Matching an acidic rim, a greasy patch and a polar edge on one acetyltransferase

A small protein that binds this target has to solve three chemical problems at once. One side of the site is rich in acidic side chains, the middle offers an exposed hydrophobic patch on a sheet, and the far edge mixes an aromatic ring with polar and basic groups. The target is a ribosomal-protein-serine acetyltransferase from Actinomycetes, an enzyme that transfers an acetyl group to a protein's serine. The binder is a 63-residue minibinder. Structures and binding outcomes alike are computed, the latter from a model's scoring of the interface; nothing here is measured.

Target sequence: MSLPPLTTDRAGLVLTELGVADADAYFELLQASRDHLGPDYAEEVAATRTEILDYFASPDDDNLHYGLRLNGTLIGRIDLNPVKPPHYVLGYWLGAGHVGHGYATAAGRAVAEYARVSLRATDLFAGVTHGNDRSVAVLRRLGFAAVATFDEYTRYQLAL
Starting binder: MSLREFPIVWESVRRVRKGKRYNIVEFTVVDPDGRRYRGRLKVPAFSNPRWYINLYVDEVFRV

The two are predicted to dock like this:
């Protein structure tokens, strides 16, 4: 079953499932944002256009992959990946021109509610490479807490 | 600081399937008695598998 659209508390910001039709816009946004995106997304930034197209053209019923659409324009991604249900990993990125407006937090609230209600998730996890203070701030506004520290990253958890 | 009950043998990590959307990785963990267990995990393409392996072992893995 395809993912339902999710509304957010920000006017004009809607989450809809990413698909193959988004691959070109996604690749262009990713490349335009590569100097802004940190090491958490280095492998994705290094991907070729063909690799991105193949990724979106390939089926995966488990990964919940939403595009953030501001007035219809793709500005980023937010996703849930099950390690093993009811435990999910939250990941997101915003295009460089779209940070600092509360969009990531608004998208995170919508996705967390969907996870709690529709997936019966008990917690969300996120990993943030050290030094990425913007992502830490978003996670803290969503209610995540640091639960483990590794040499290069910190794991955060939100109980649902 | 907590001690991991099932240390990961990082040298054992291997991608056993390369996919366009996800990869499958296998790895070995060791219990306090020296018993070895195989972990197997689907990880997103373009991701660092260490992040997912650490999470799986800490939060999901049971014997």
């Amino acid at each position: 079953m395809s993912l339902p659209p999710l509304t957010t508390d920000r006017a004009g910001l809607v989450l809809t499932e990413l698909g193959v039709a988004d691959a070109d816009a996604y690749f262009e946004l990713l490349q335009a944002s590569r100097d802004h995106l940190g090491p958490d997304y280095a492998e994705e930034v290094a991907a070729t256009r063909t690799e991105i197209l193949d990724y979106f053209a390939s089926p995966d019923d488990d990964n919940l992959h939403y595009g953030l659409r501001l007035n219809g324009t793709l500005i980023g991604r937010i996703d849930l990946n099950p390690v093993k249900p009811p435990h999910y990993v939250l990941g997101y990125w915003l295009g460089a021109g779209h940070v600092g407006h509360g969009y990531a937090t608004a998208a995170g609230r919508a996705v967390a509610e969907y996870a709690r209600v529709s997936l019966r998730a008990t917690d969300l996890f996120a990993g943030v490479t050290h030094g990425n203070d913007r992502s830490v701030a978003v996670l803290r506004r969503l209610g995540f807490a640091a639960v483990a520290t590794f040499d290069e990253y910190t794991r955060y958890q939100l109980a649902l | 600081m907590s001690l991991r009950e099932f240390p990961i043998v990082w040298e054992s990590v291997r991608r056993v399937r390369k996919g366009k959307r996800y990869n499958i990785v296998e790895f070995t963990v060791v219990d306090p008695d020296g018993r070895r267990y195989r972990g197997r995990l689907k990880v997103p393409a373009f991701s660092n598998p260490r992040w997912y392996i650490n999470l799986y072992v800490d939060e999901v893995f049971r014997v």

In the starting binder, K42 on a strand forms salt bridges with target D60 and D62, F46 in a loop sits among target E43, E44, A47, E51 and Y55, and a helix beginning near P49 covers the target's sheet. This is the first running best.

The first mutant changes two helix residues: L55, which packs against target V83, F125 and R155, and E59, which lies on F125. Is binding to the target preserved, improved, or reduced following L55D and E59R? Reduced, and by a large predicted margin. The model finds no placement it trusts, so new contacts cannot be read. A likely reason is that both replacements set charge against a largely greasy patch.

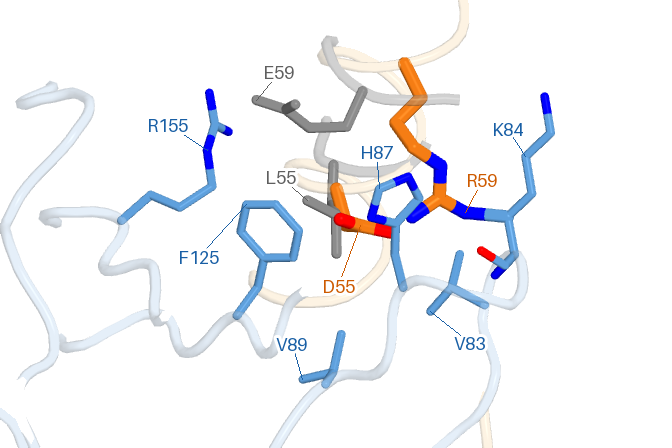
Close-up of L55D and E59R, with the old side chains gray, the new ones orange and the target's residues, among them V83, F125 and R155, blue. The close-ups each come from a single predicted structure, whose polar contacts are dashed; the text follows the consensus of the predictions, so the two can differ.

Next, S47H alters a loop residue that only grazes target E43, and V60E alters a helix residue resting on target K84. Could you be kind and say whether after S47H and V60E the binder attaches to the target better than before? No, it is predicted to attach less well. E60 does gain a salt bridge with K84, but binder D58 loses its packing on target R155. Perhaps the new ion pair does not repay what is lost around it.

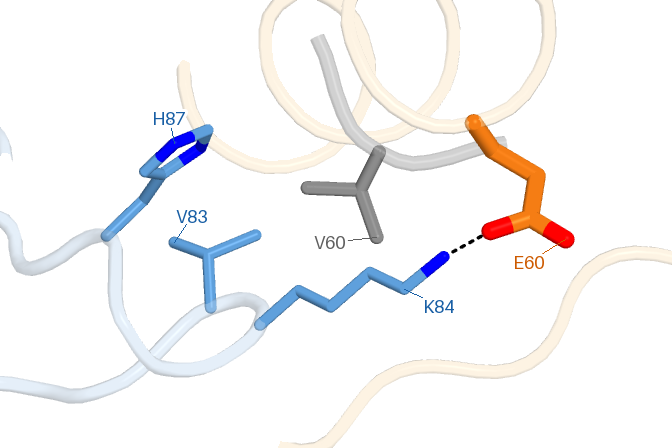
Close-up of V60E beside target V83, K84 and H87.

Now take F46Y, in the pocket described above, with Y56L, on the helix against target V83. How does the F46Y, Y56L variant stack up against the running best on binding? Behind it, by prediction. Y46 keeps its neighbors except E51, L56 still rests on V83, and binder L3 picks up target A146, V147 and A148. These contacts do not explain the loss, and the pair leaves open which replacement is responsible.

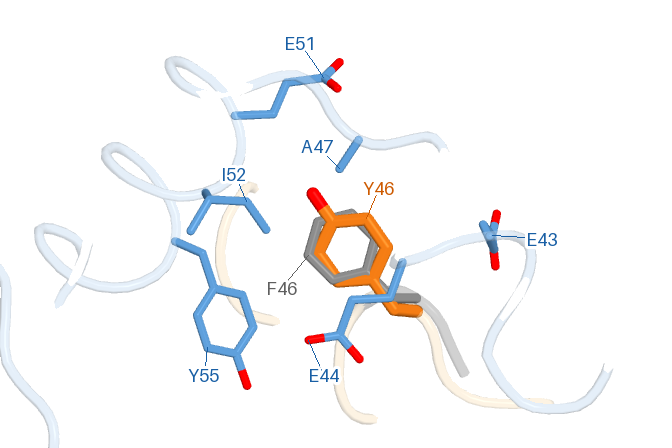
Close-up of F46Y among target E43, E44, A47, E51, I52 and Y55.

K42Y removes the lysine paired with target D60 and D62. N54W removes a helix asparagine that packs on target F150 and hydrogen-bonds to Y153, while its backbone bonds to R155. Is the K42Y, N54W variant worse at binding than the running best? Yes, far worse in the model, which again settles on no reliable pose. Losing a positive charge facing two acids, and putting a bulky ring where a small polar group fitted, could each contribute.

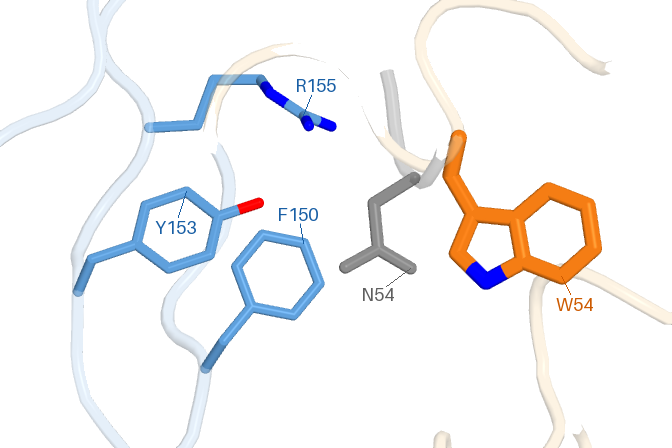
Close-up of N54W near target F150, Y153 and R155.

F46Y returns, this time with P49I at the start of the helix, where P49 has no steady contact with the target. Tell me whether F46Y and P49I leave the binder binding the target better or worse than the running best. Better, by prediction, so both replacements carry forward. Y46 holds E43, E44, A47 and Y55, I49 still touches nothing steadily, and binder R21 gains hydrogen bonds to H65 and to the backbone of Y55. Tyrosine probably suits this spot because it keeps the ring while adding a polar group near acids, though P49I may share the credit.

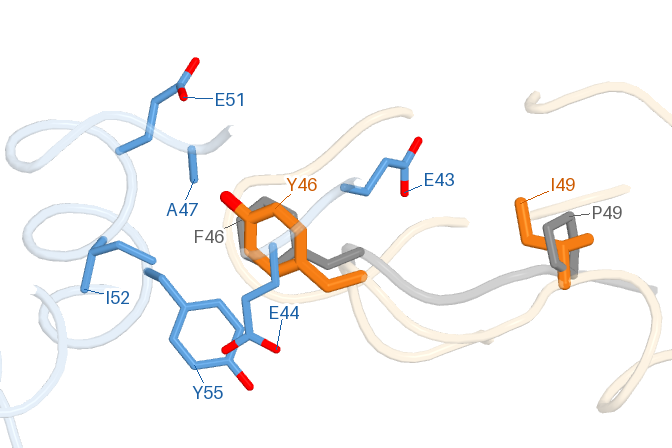
Close-up of F46Y and P49I, with target E43, E44, A47, E51, I52 and Y55 drawn.

A45F enlarges a loop alanine that packs on target Y55; L55A trims the helix leucine set against V83, F125 and R155. Would you please tell me where the A45F, L55A variant stands relative to the running best in terms of binding the target? Far behind the reference, the model predicts. The pose shifts, F45 scarcely meets Y55, and A55 reaches nothing steadily. Alanine is probably too short to fill the leucine's place.

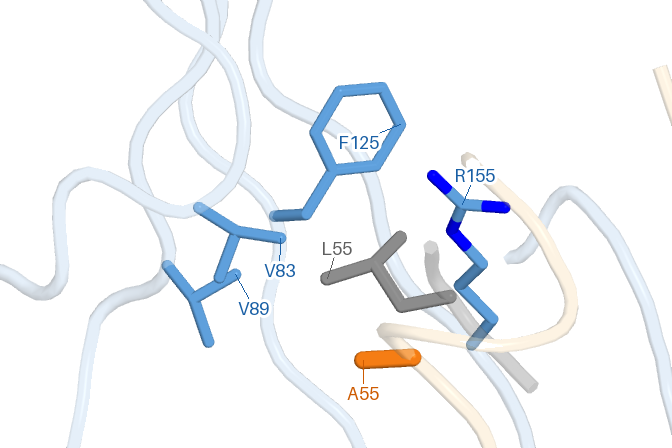
Close-up of L55A by target V83, V89, F125 and R155.

P44S replaces a strand proline packed on target N81, and R50L a helix arginine that just brushes Y153. Is binding to the target preserved, improved, or reduced following P44S and R50L? Reduced, heavily, in the computed ranking. No trustworthy pose emerges, so the contacts give no explanation; losing proline's rigid shape is one possibility.

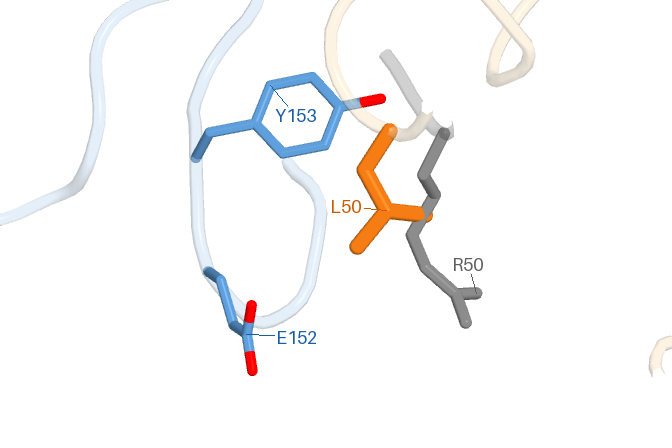
Close-up of R50L near target E152 and Y153, with the variant laid onto the earlier design's pose.

Y22R changes a strand tyrosine that grazes target D60, and K42Y again removes the lysine bound to D60 and D62. Could you be kind and say whether after Y22R and K42Y the binder attaches to the target better than before? No, less well, according to the model. R22 takes up salt bridges with both acids, while Y42 touches nothing steadily. Moving the positive charge to a neighboring strand apparently does not make up for the lysine.

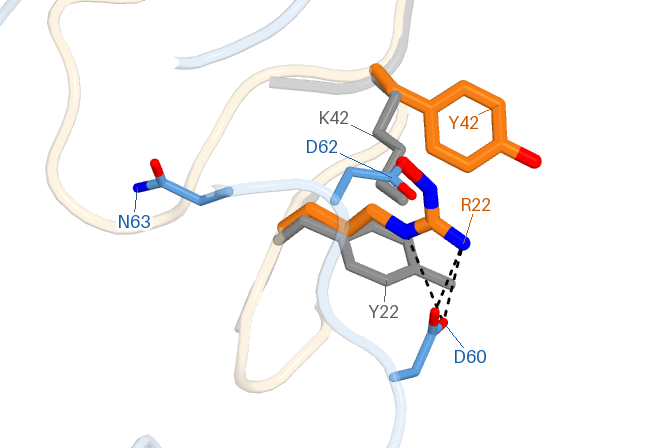
Close-up of Y22R and K42Y facing target D60, D62 and N63.

K20Y replaces a loop lysine in a salt bridge with target D54, and Y46N replaces the tyrosine among E43, E44, A47 and Y55. How does the K20Y, Y46N variant stack up against the running best on binding? Behind it, by prediction. Y20 moves to target S58, and N46 keeps only E43. The likely cost is a lost ion pair, a lost ring, or both.

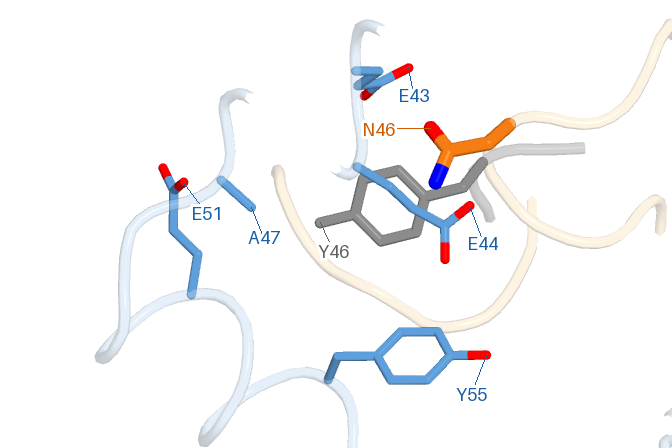
Close-up of Y46N with target E43, E44, A47, E51 and Y55.

A45K lengthens the loop alanine on target Y55, and E59L swaps the helix glutamate on F125 for a leucine. Is the A45K, E59L variant worse at binding than the running best? No, it is predicted to be better, and both replacements join the running best. K45 still packs on Y55, while L59 reaches V83, H87 and F125. A greasy side chain plausibly suits that patch better than an acid, though the pair does not separate the two effects.

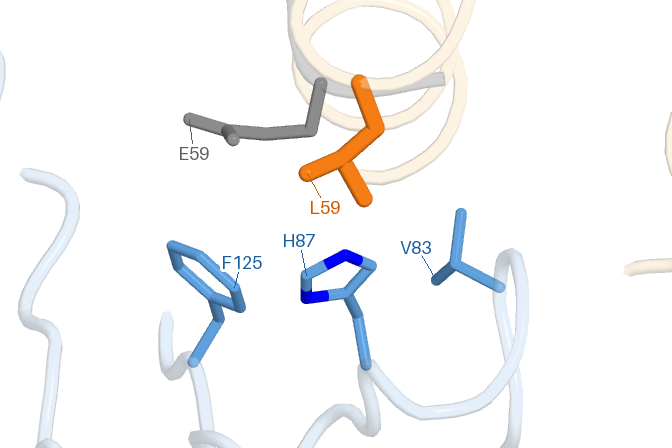
Close-up of E59L against target V83, H87 and F125.

P44A shortens the proline on target N81, and Y46R puts a charge in place of the tyrosine near E43, E44, A47 and Y55. Tell me whether P44A and Y46R leave the binder binding the target better or worse than the running best. Worse, and by a large predicted margin. R46 wins a salt bridge with E51 but gives up E44 and Y55, and A44 only skims N63 and N81. The new charge pair seems not to replace the ring's broader contact.

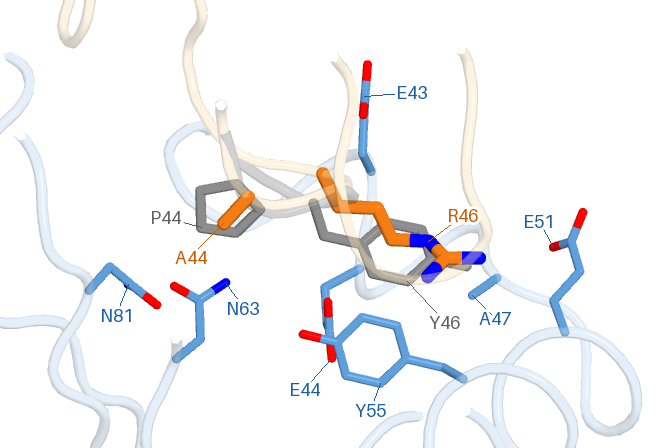
Close-up of P44A and Y46R, showing target E43, E44, A47, E51, Y55, N63 and N81.

E11R sits in a loop without steady target contact; W51Q replaces the helix tryptophan that covers target G127, V128, T129 and Y153. Would you please tell me where the E11R, W51Q variant stands relative to the running best in terms of binding the target? Behind the reference, the model suggests. R11 still touches nothing steadily, and Q51 keeps G127 and Y153 but loses V128 and T129. A smaller, polar side chain probably covers this surface less well.

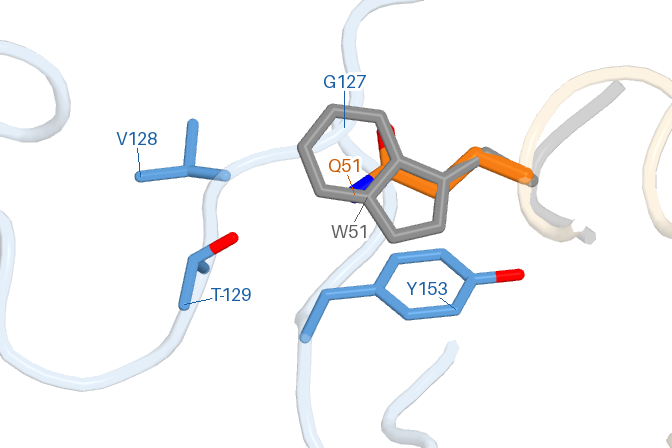
Close-up of W51Q over target G127, V128, T129 and Y153.

K42E reverses the charge facing target D60 and D62, and N54H changes the asparagine that meets F150, Y153 and R155. Is binding to the target preserved, improved, or reduced following K42E and N54H? Reduced, by prediction. E42 lies close to D62, acid near acid, which likely repels. H54 keeps F150 and Y153 but loses its backbone bond to R155.

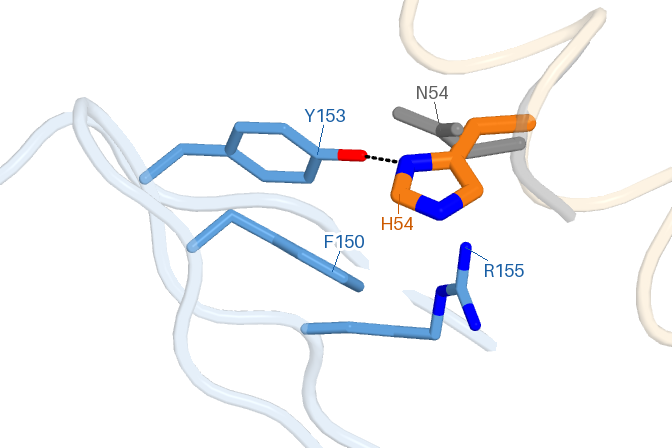
Close-up of N54H near target F150, Y153 and R155.

R21N shortens a loop arginine that packs on target Y55 and D60 and hydrogen-bonds to the backbone of S58; R50Q changes the residue brushing Y153. Could you be kind and say whether after R21N and R50Q the binder attaches to the target better than before? No, about as before in the model, so the running best stays. N21 still packs on Y55 and D60 and bonds to the backbone of Y55 and S58, and Q50 still only brushes Y153. A small polar group apparently can do the arginine's work here.

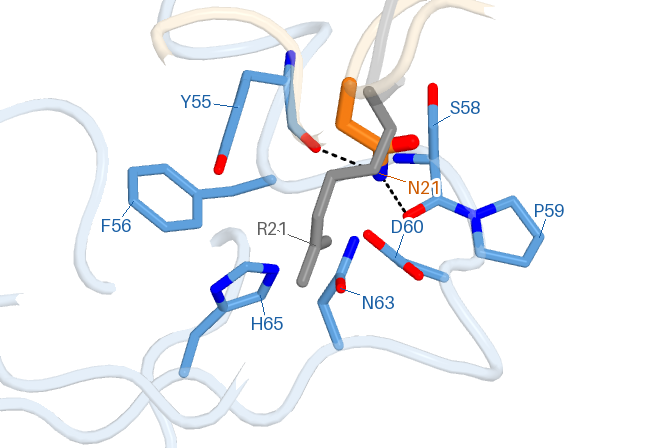
Close-up of R21N, with target Y55, F56, S58, P59, D60, N63 and H65 drawn.

K42W puts a large ring where the lysine pairs with target D60 and D62, and L59F trades the leucine on V83, H87 and F125 for another greasy residue. How does the K42W, L59F variant stack up against the running best on binding? Far behind it, by prediction. W42 finds no steady contact, and F59 keeps H87 and F125 but not V83. The missing charge pair is a likely contributor.

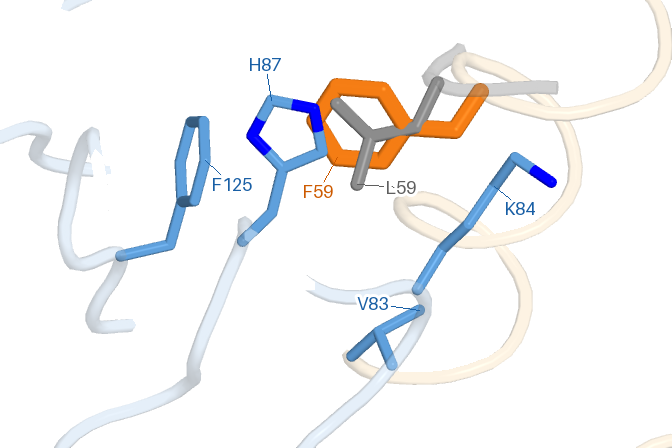
Close-up of L59F by target V83, K84, H87 and F125.

Y22K gives the strand tyrosine on target D60 a positive charge, and L41S shrinks a strand leucine that grazes V83. Is the Y22K, L41S variant worse at binding than the running best? Yes, worse in the model's view. K22 forms salt bridges with D60 and D62 and a hydrogen bond to N63, yet binder K42 loses D60 and K45 loses Y55. The new lysine may simply compete with K42 for the same acids.

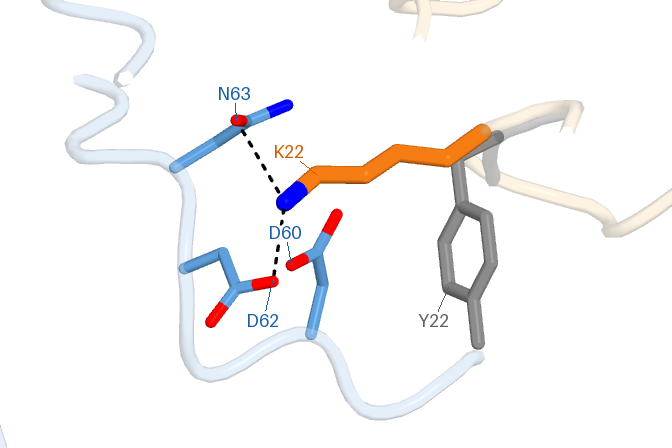
Close-up of Y22K facing target D60, D62 and N63.

R21F replaces the arginine on target Y55, D60 and S58, and Y46R again replaces the tyrosine by E43, E44, A47 and Y55. Tell me whether R21F and Y46R leave the binder binding the target better or worse than the running best. Worse, and far so by prediction. F21 keeps only Y55, R46 keeps only E43, and K42 loses its salt bridge with D60. Swapping a polar group for a greasy one beside an acid probably hurts.

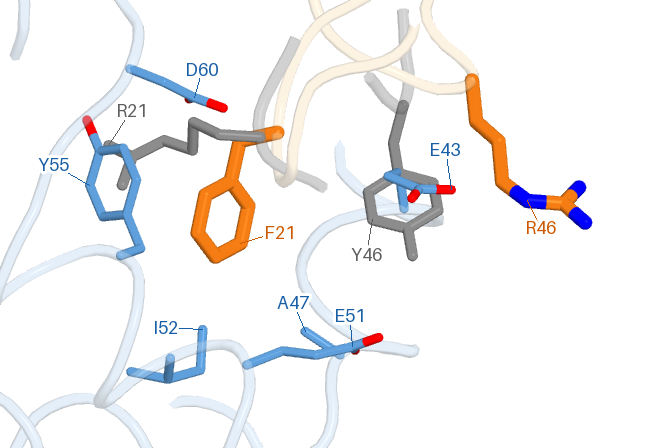
Close-up of R21F and Y46R, with the old binder laid onto the new pose and target E43, A47, E51, I52, Y55 and D60 drawn.

The overall best is therefore the starting binder with F46Y, P49I, A45K and E59L, predicted to bind better than the start.

Final binder: MSLREFPIVWESVRRVRKGKRYNIVEFTVVDPDGRRYRGRLKVPKYSNIRWYINLYVDLVFRV

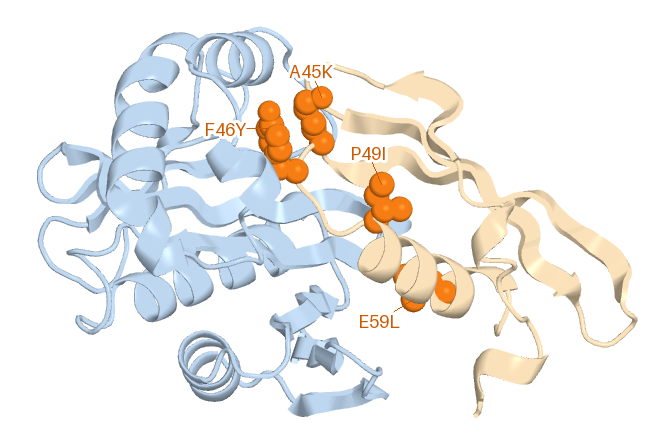
The whole final complex, with the target pale blue, the binder pale orange and the side chains that differ from the start as orange spheres.

What does this target want from a binder? Against its acidic rim, the predictions favor a lysine at binder position 42, facing D60 and D62: tyrosine, tryptophan and glutamate all lose there, though always alongside another change. Adding a positive charge at 22 does not help in either mutant that tries it. Position 21 seems to accept a small polar residue as well as arginine. Position 46 favors an aromatic ring, with tyrosine in the best design; asparagine and arginine fall behind, even when arginine finds a salt bridge.

Over the hydrophobic patch, the predictions favor leucine at 55 and at 59, and a broad tryptophan at 51. Charge or a stub at 55 goes with large losses. At the polar edge, asparagine at 54 looks best kept, and so does proline at 44, for reasons the contacts leave unclear. The main things to avoid are acid facing acid, charge set into the greasy patch, and trusting a new salt bridge to pay for lost packing. Because replacements came in pairs, each of these lessons is a lead to test singly, not a settled rule.